# Mutations at the interface of a nanobody with a class IV adenylate cyclase

The target was a class IV adenylate cyclase from Methanosarcinales: MIEVEVKACVENVKRFKDLLGRFGAKFSHAEEHVDVYYNNPDLRDFRVSDEALRLRRVNNLVLLTYKGKKIDSISKSRLEIECAISSFEEMDAILKSLGFLPVGEVVKHRHIYLIEELTICVDEVRNLGSFVEVELASSDESGVENGVRRAIGLLEQLGLSKDDLIRRSYLEMMLGGRS

The starting binder was a 126-residue nanobody: QVQLVESGGGLVQPGGSLRLSCAASGSVTILYNVGWYRQAPGKQRELVAHINLYGPTNYADSVKGRFTISRDNAKNTVYLQMNSLKPEDTAVYYCNENRGRNRNPPLLGSGPGSSWGQGTQVTVSS

Modelled complex:
Amino acid sequence: MIEVEVKACVENVKRFKDLLGRFGAKFSHAEEHVDVYYNNPDLRDFRVSDEALRLRRVNNLVLLTYKGKKIDSISKSRLEIECAISSFEEMDAILKSLGFLPVGEVVKHRHIYLIEELTICVDEVRNLGSFVEVELASSDESGVENGVRRAIGLLEQLGLSKDDLIRRSYLEMMLGGRS
Amino acid sequence: QVQLVESGGGLVQPGGSLRLSCAASGSVTILYNVGWYRQAPGKQRELVAHINLYGPTNYADSVKGRFTISRDNAKNTVYLQMNSLKPEDTAVYYCNENRGRNRNPPLLGSGPGSSWGQGTQVTVSS
């Protein structure tokens, strides 16, 4: 499963949420994310290979996620594999025992809006600012280009442009902006 | 592949209650996004209630206030509590699990890769 994803900065979250409501997007729920990212450079350096391994605490869930390299030059679309985990602490210990090291933490508030097949995430990310992500699933790579075009079209209708798109992950922004 | 088994159906009088269960067999993790669907004779299958992985629920208008969907991740089970049952609730009830990240409930449980149970009959008659 390929997750089609585009991301952009948002200057005024309250105004953007109001605009989403007027556009017909329905608020679903809020999520609190505490994400720890791991790397094992002795095995394969994810900064070089453009991969990610993340252990996420979200509300009452723990999720382990692998993200493959970005598959196009415009969006943040990637192969994603995700599994629910019963214990954050034990999975963290397993990863460390296998030689993985925590390399960053991303903490955010996420508000989820839904319109048609699109998921719209309005994020307030600690120490980085506010962002929007538009997501949809594609069964294969042939649908990704159309999905990206649809996601960008939505952002343009909401007053953002192609020039506002960000291909860097929150982790990449934190590491680059904090060094 | 997740194998789903529904249970808890049966014959009940109007105004009665039933509790349906959707349990995973052979699963190594919890159930993700689960929907209860129903199909009455001569009608199309319809979404009744949905619970996504993150907790949010969604209900068909015809069952709001009467039905409650819930999950027990320790038991890999999703429940549908059906109260104040009416003859129009008579149908075969199916559970569906989808492991996608899309939080919208699919109206028909659609798409290749969805997992379905075999169904359980609910009959409401005096």

Residues were numbered sequentially along each chain, not by an antibody scheme. The site lay mostly on target strands, where nonpolar residues such as Leu61, Ala84 and Leu114 were interspersed with polar ones such as His29, Glu31 and Glu135. All structures and mutational effects were computed by modelling the complex, and none was measured. Each variant was compared with its parent sequence, the best design up to that point.

## 1. p.Pro56Gln

Binder Pro56, in CDR2, rested against target His29. Variant p.Pro56Gln was predicted to lower affinity and was set aside. The model could not place the binder reliably, so no new contacts could be assigned. A flexible, polar side chain may have been a poor substitute for a compact nonpolar one beside the histidine ring.

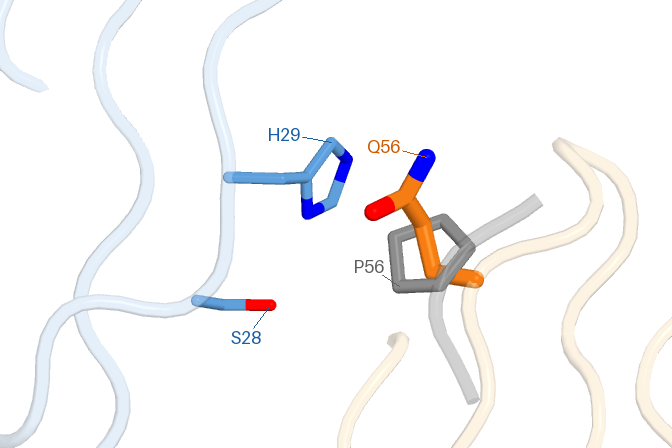
The p.Pro56Gln mutation near target Ser28 and His29, with the old side chain in gray, the new one in orange and target residues in blue. Only one of the repeated predictions is pictured each time, with dashes for its possible hydrogen bonds; the text counts only contacts that most of the models share.

## 2. p.Ile30Tyr

In CDR1, binder Ile30 lay against target Ala84. In the modelled complex, p.Ile30Tyr was an affinity-reducing change, and the parent sequence was retained. The binder's position again became uncertain. The tyrosine ring was perhaps too bulky for this close approach to the target strand.

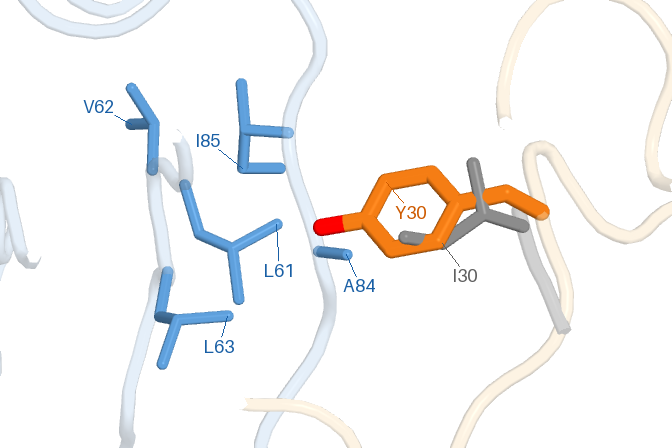
The p.Ile30Tyr mutation beside target Leu61, Leu63 and Ala84.

## 3. p.Leu53Tyr

Binder Leu53, in CDR2, made a hydrophobic contact with target Leu61. When p.Leu53Tyr was introduced, predicted binding was greatly weakened, and the mutation was discarded. No dependable binding geometry emerged. A rigid, hydroxyl-bearing ring may not have fitted where two leucines had met.

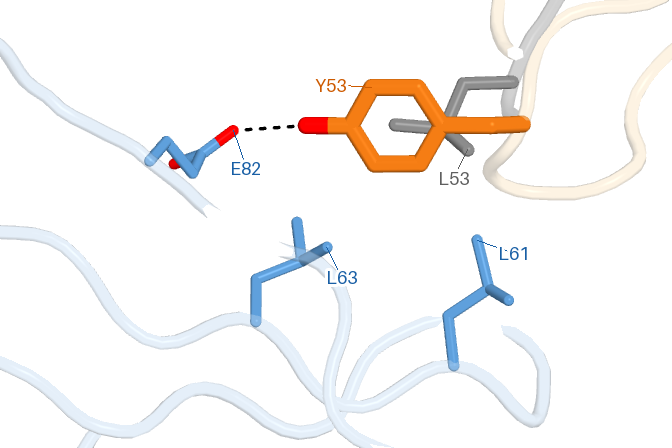
The p.Leu53Tyr mutation with target Leu61, Leu63 and Glu82.

## 4. p.Pro56Val

Binder Pro56, the neighbour of target His29, was next replaced by valine. Variant p.Pro56Val was predicted to enhance affinity and became the parent sequence. Val56 kept the same partner, so the contacts alone did not explain the gain. Unlike glutamine, valine remained small and nonpolar, and it may have suited the backbone better than proline.

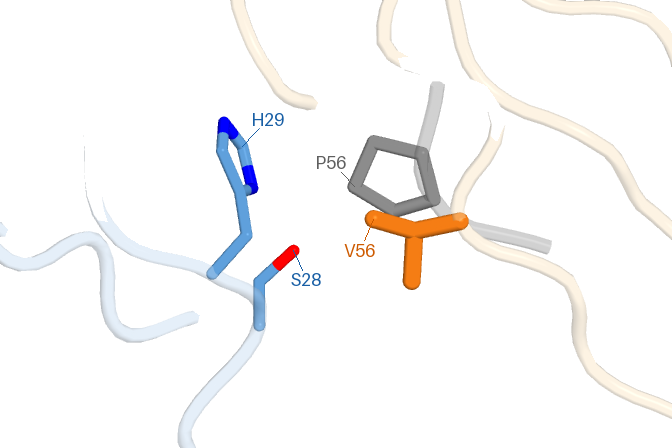
The p.Pro56Val mutation near target Ser28 and His29.

## 5. p.Gly100Phe

Binder Gly100, in CDR3, had no consistent partner on the target. In the modelled complex, p.Gly100Phe was an affinity-enhancing change and was carried forward. The new ring lay against target Met1, Glu3 and Ala137, probably covering surface that glycine had left open. Elsewhere, binder Tyr32 exchanged its hydrogen bond to the backbone of target Ala84 for one to Glu82.

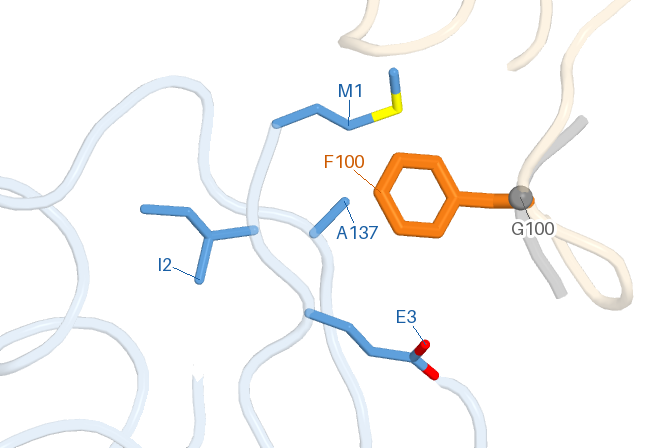
The p.Gly100Phe mutation with target Met1, Glu3 and Ala137.

## 6. p.Leu107Phe

Further along CDR3, binder Leu107 touched target Glu116 and Glu117. With p.Leu107Phe in the parent sequence, predicted binding improved, and the mutation was kept. Phe107 met the same glutamates. Its broader face may have covered their aliphatic portions better, although no new partner accounted for the difference.

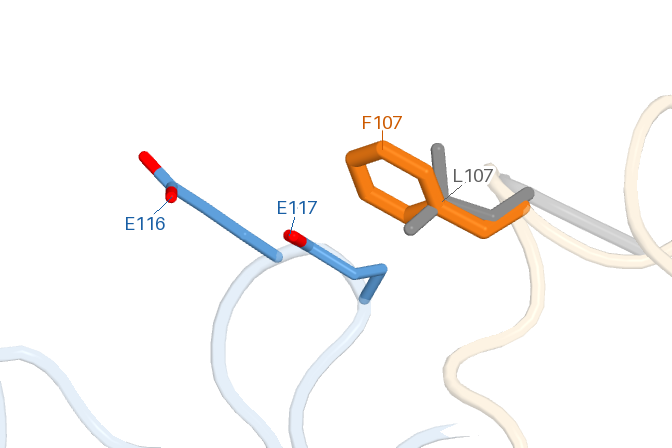
The p.Leu107Phe mutation beside target Glu116 and Glu117.

## 7. p.Ile30Leu and p.Phe100Thr

Binder Ile30 contacted target Ala84, while binder Phe100 now spanned target Met1, Glu3, Leu136 and Ala137. The variant combining p.Ile30Leu and p.Phe100Thr was predicted to lower affinity and was not adopted. Leu30 still reached Ala84, but Thr100 retained only Met1. Loss of the ring's coverage was a plausible cause, though neither mutation was tested alone.

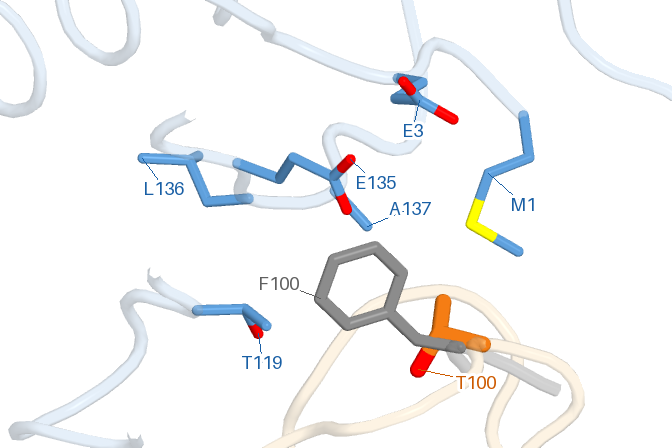
The p.Phe100Thr mutation with target Met1, Glu3, Leu136 and Ala137.

## 8. p.Leu53Thr

Threonine was substituted for binder Leu53, which adjoined target Leu61. In the modelled complex, p.Leu53Thr reduced affinity sharply, and the parent sequence stood. Thr53 only grazed Leu61. Binder Arg101 gained a contact with target Leu63, and binder Pro112 lost one with target Met1. Where tyrosine had seemed too large, threonine was probably too short and polar.

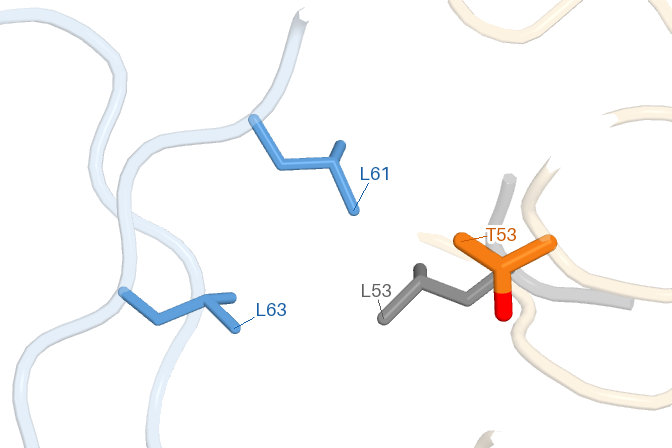
The p.Leu53Thr mutation facing target Leu61 and Leu63.

## 9. p.Thr29Ser and p.Arg103Tyr

Binder Thr29, in CDR1, hydrogen-bonded to the backbone of target Ala84, and binder Arg103, in CDR3, brushed target Leu114, Thr119 and Ala137. When p.Thr29Ser and p.Arg103Tyr were introduced together, predicted binding improved, and both entered the parent sequence.

Ser29 kept the hydrogen bond and also settled against Ala84. Tyr103 made no persistent target contact, and binder Pro112 lost its contact with target Met1. The smaller serine may have allowed a closer approach, but the gain could not be assigned to either mutation.

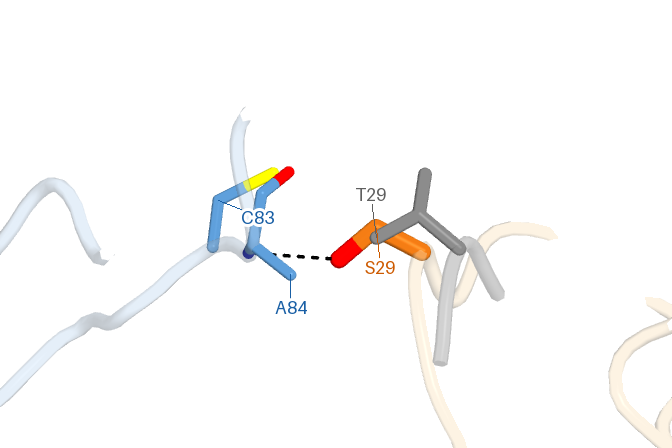
The p.Thr29Ser mutation beside target Cys83 and Ala84.

## 10. p.Phe100Tyr

Binder Phe100 by now covered target Met1, Glu3, Glu135, Leu136 and Ala137. Variant p.Phe100Tyr was predicted to lower affinity and was dropped. Tyr100 kept Met1, Leu136 and Ala137 and hydrogen-bonded to Glu135, but lost Glu3. Binder Asn102 gave up its hydrogen bond to target Glu31 and its contact with Ile112, while coming to rest against Thr119. Accommodating the hydroxyl apparently shifted the loop, at a cost the new bond did not repay.

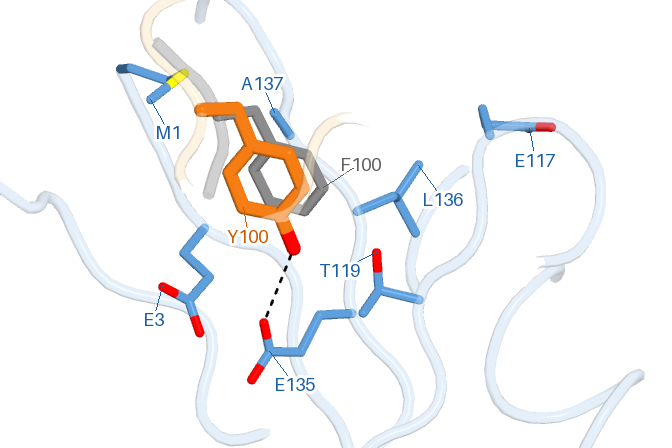
The p.Phe100Tyr mutation with target Met1, Glu3, Glu135, Leu136 and Ala137.

## 11. p.Tyr54Asp

Binder Tyr54, in CDR2, lay across target His29, Glu31, Val58 and Leu61. In the modelled complex, p.Tyr54Asp was a strongly affinity-reducing change and was rejected. The binder could no longer be positioned with confidence. Aspartate removed a broad aromatic surface and probably brought a negative charge near Glu31, and either effect could have contributed.

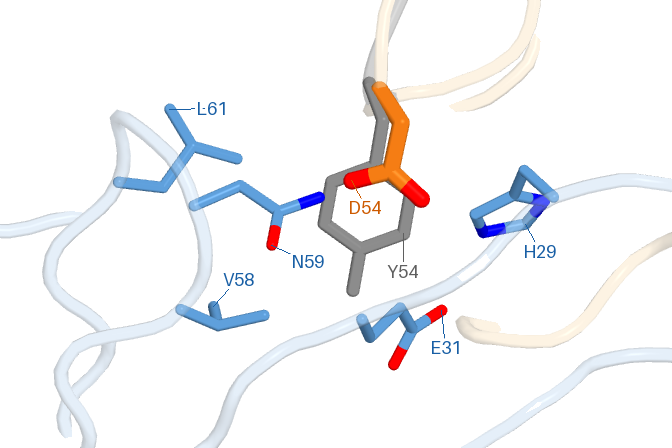
The p.Tyr54Asp variant laid onto the parent's pose, with target His29, Glu31, Val58 and Leu61.

## 12. p.Phe100Leu

Leucine replaced binder Phe100 on the patch formed by target Met1, Glu3, Glu135, Leu136 and Ala137. With p.Phe100Leu, predicted binding was greatly weakened, so phenylalanine was retained. Leu100 reached only Met1 and Ala137. Binder Arg101 lost its salt bridge to target Glu80, and binder Asn102 its hydrogen bond to target Glu31. New contacts from binder Asn102 to target Thr119 and from binder Leu108 to target Glu117 did not compensate. Hydrophobicity alone seemed insufficient, and the flat ring may also have held neighbouring residues in place.

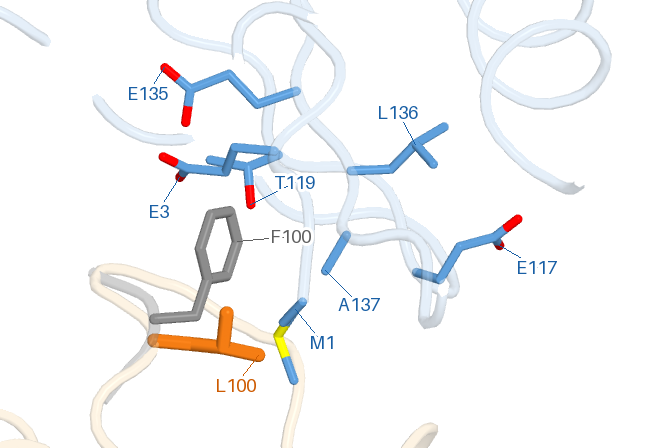
The p.Phe100Leu mutation with target Met1, Glu3, Glu135, Leu136 and Ala137.

## 13. p.Leu53Arg

Binder Leu53, the partner of target Leu61, was changed to arginine. Variant p.Leu53Arg was predicted to lower affinity substantially and was not kept. Arg53 still touched Leu61 and formed a salt bridge with target Glu82. However, binder Arg101 lost its own bridge to Glu82, pairing with target Glu135 and approaching the like-charged target Arg110. Binder Ser29 also ceased to rest against target Ala84. The new arginine appeared to compete for an acid already in use. Together with tyrosine and threonine, it suggested a need for a medium-sized nonpolar residue here.

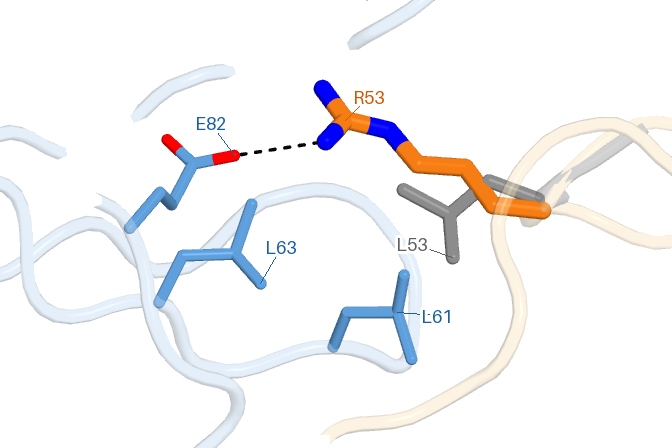
The p.Leu53Arg mutation with target Leu61, Leu63 and Glu82.

## 14. p.Tyr32Phe

Binder Tyr32, in CDR1, hydrogen-bonded to target Glu82. In the modelled complex, p.Tyr32Phe was an affinity-reducing change, leaving the parent sequence unaltered. Phe32 lay against Glu82 without the bond, and binder Arg101 moved near target Arg110. Because only the hydroxyl had been removed, its hydrogen bond was the likeliest source of the difference.

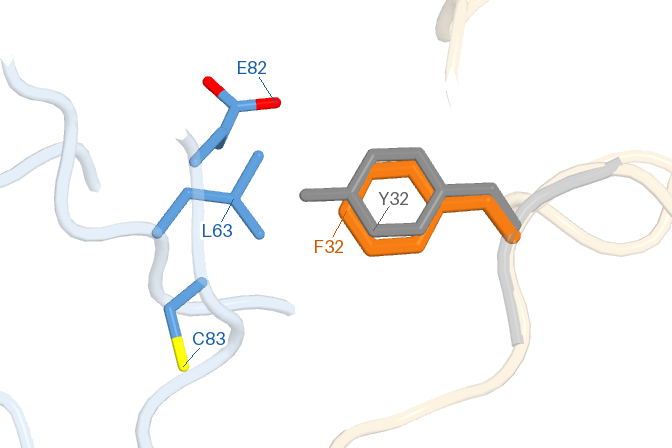
The p.Tyr32Phe mutation with target Leu63, Glu82 and Cys83.

## 15. p.Tyr32His and p.Phe100Thr

Binder Tyr32 was bonded to target Glu82, and binder Phe100 covered target Met1, Glu3 and Glu135 to Ala137. When p.Tyr32His and p.Phe100Thr were introduced together, predicted binding was greatly weakened, and neither was adopted.

His32 made only glancing contact with Glu82 and Ala84, while Thr100 kept just Met1 and Ala137. Binder Ser29 lost its hold on target Ala84. Binder Arg101 traded target Glu80 for Glu135, gained a backbone hydrogen bond to Thr119 and approached Arg110. Both replacements were probably too short to reproduce the original contacts, but their effects could not be separated.

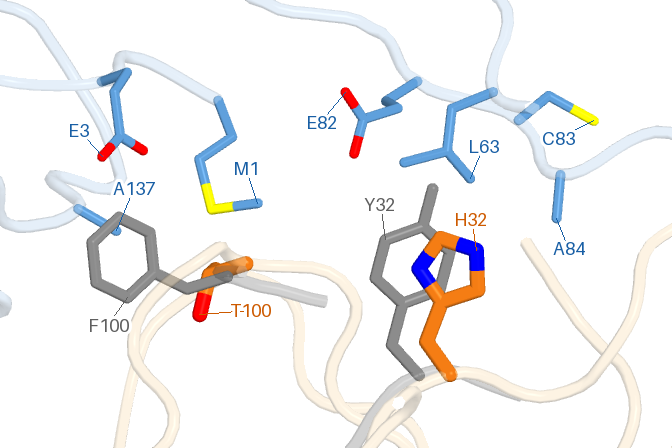
The p.Tyr32His and p.Phe100Thr mutations with target Met1, Glu3, Glu82, Ala84 and Ala137.

## The final design and the preferences of the target

The best design was variant 9, which carried p.Thr29Ser, p.Pro56Val, p.Gly100Phe, p.Arg103Tyr and p.Leu107Phe. It was predicted to bind far better than the starting nanobody, and its interface was modelled with confidence.

Its sequence was: QVQLVESGGGLVQPGGSLRLSCAASGSVSILYNVGWYRQAPGKQRELVAHINLYGVTNYADSVKGRFTISRDNAKNTVYLQMNSLKPEDTAVYYCNENRFRNYNPPFLGSGPGSSWGQGTQVTVSS

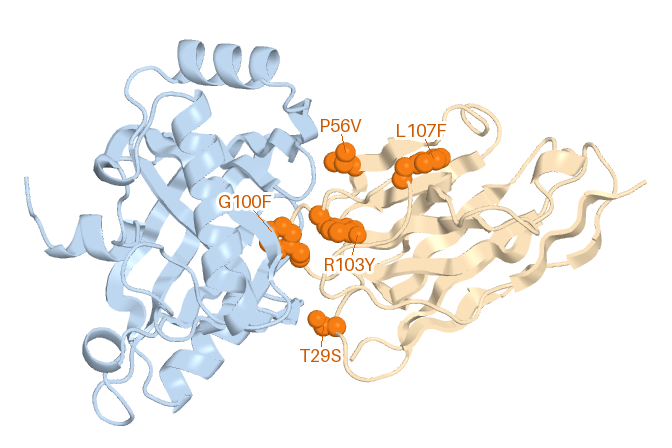
The final complex, with the target in pale blue, the binder in pale orange and the side chains that differ from the start as orange spheres.

The predictions favored closely fitted side chains at the binder's main contact points. These were phenylalanine at 100 over target Met1, Glu3 and Glu135 to Ala137, leucine at 53 against Leu61, and tyrosine at 54 across His29, Glu31, Val58 and Leu61. Binder position 56 suited a small nonpolar valine beside target His29, and position 30 an aliphatic residue at Ala84. Phenylalanine was preferred at 107, although it made no steady contact in the final model.

Polar contacts completed the interface. Binder Tyr32 offered its hydroxyl to target Glu82, and binder Ser29 bonded to the Ala84 backbone. Binder Arg101 paired with target Glu3, Glu80 and Glu82 despite the nearby Arg54, while binder Asn102 bonded to target His29, Glu31 and Thr119. Binder Asn104 met target Leu114 and the Glu116 backbone, and binder Pro112 lay along target Ala137 to Ser139. These last four binder positions were never varied.

The predictions argued against tyrosine at binder position 30, glutamine at 56, an acid at 54, and bulky, short or charged replacements at 53. They also disfavored removing the hydroxyl at 32 and either shrinking or hydroxylating the ring at 100. A new hydrogen bond or salt bridge brought no predicted benefit where it displaced existing ones.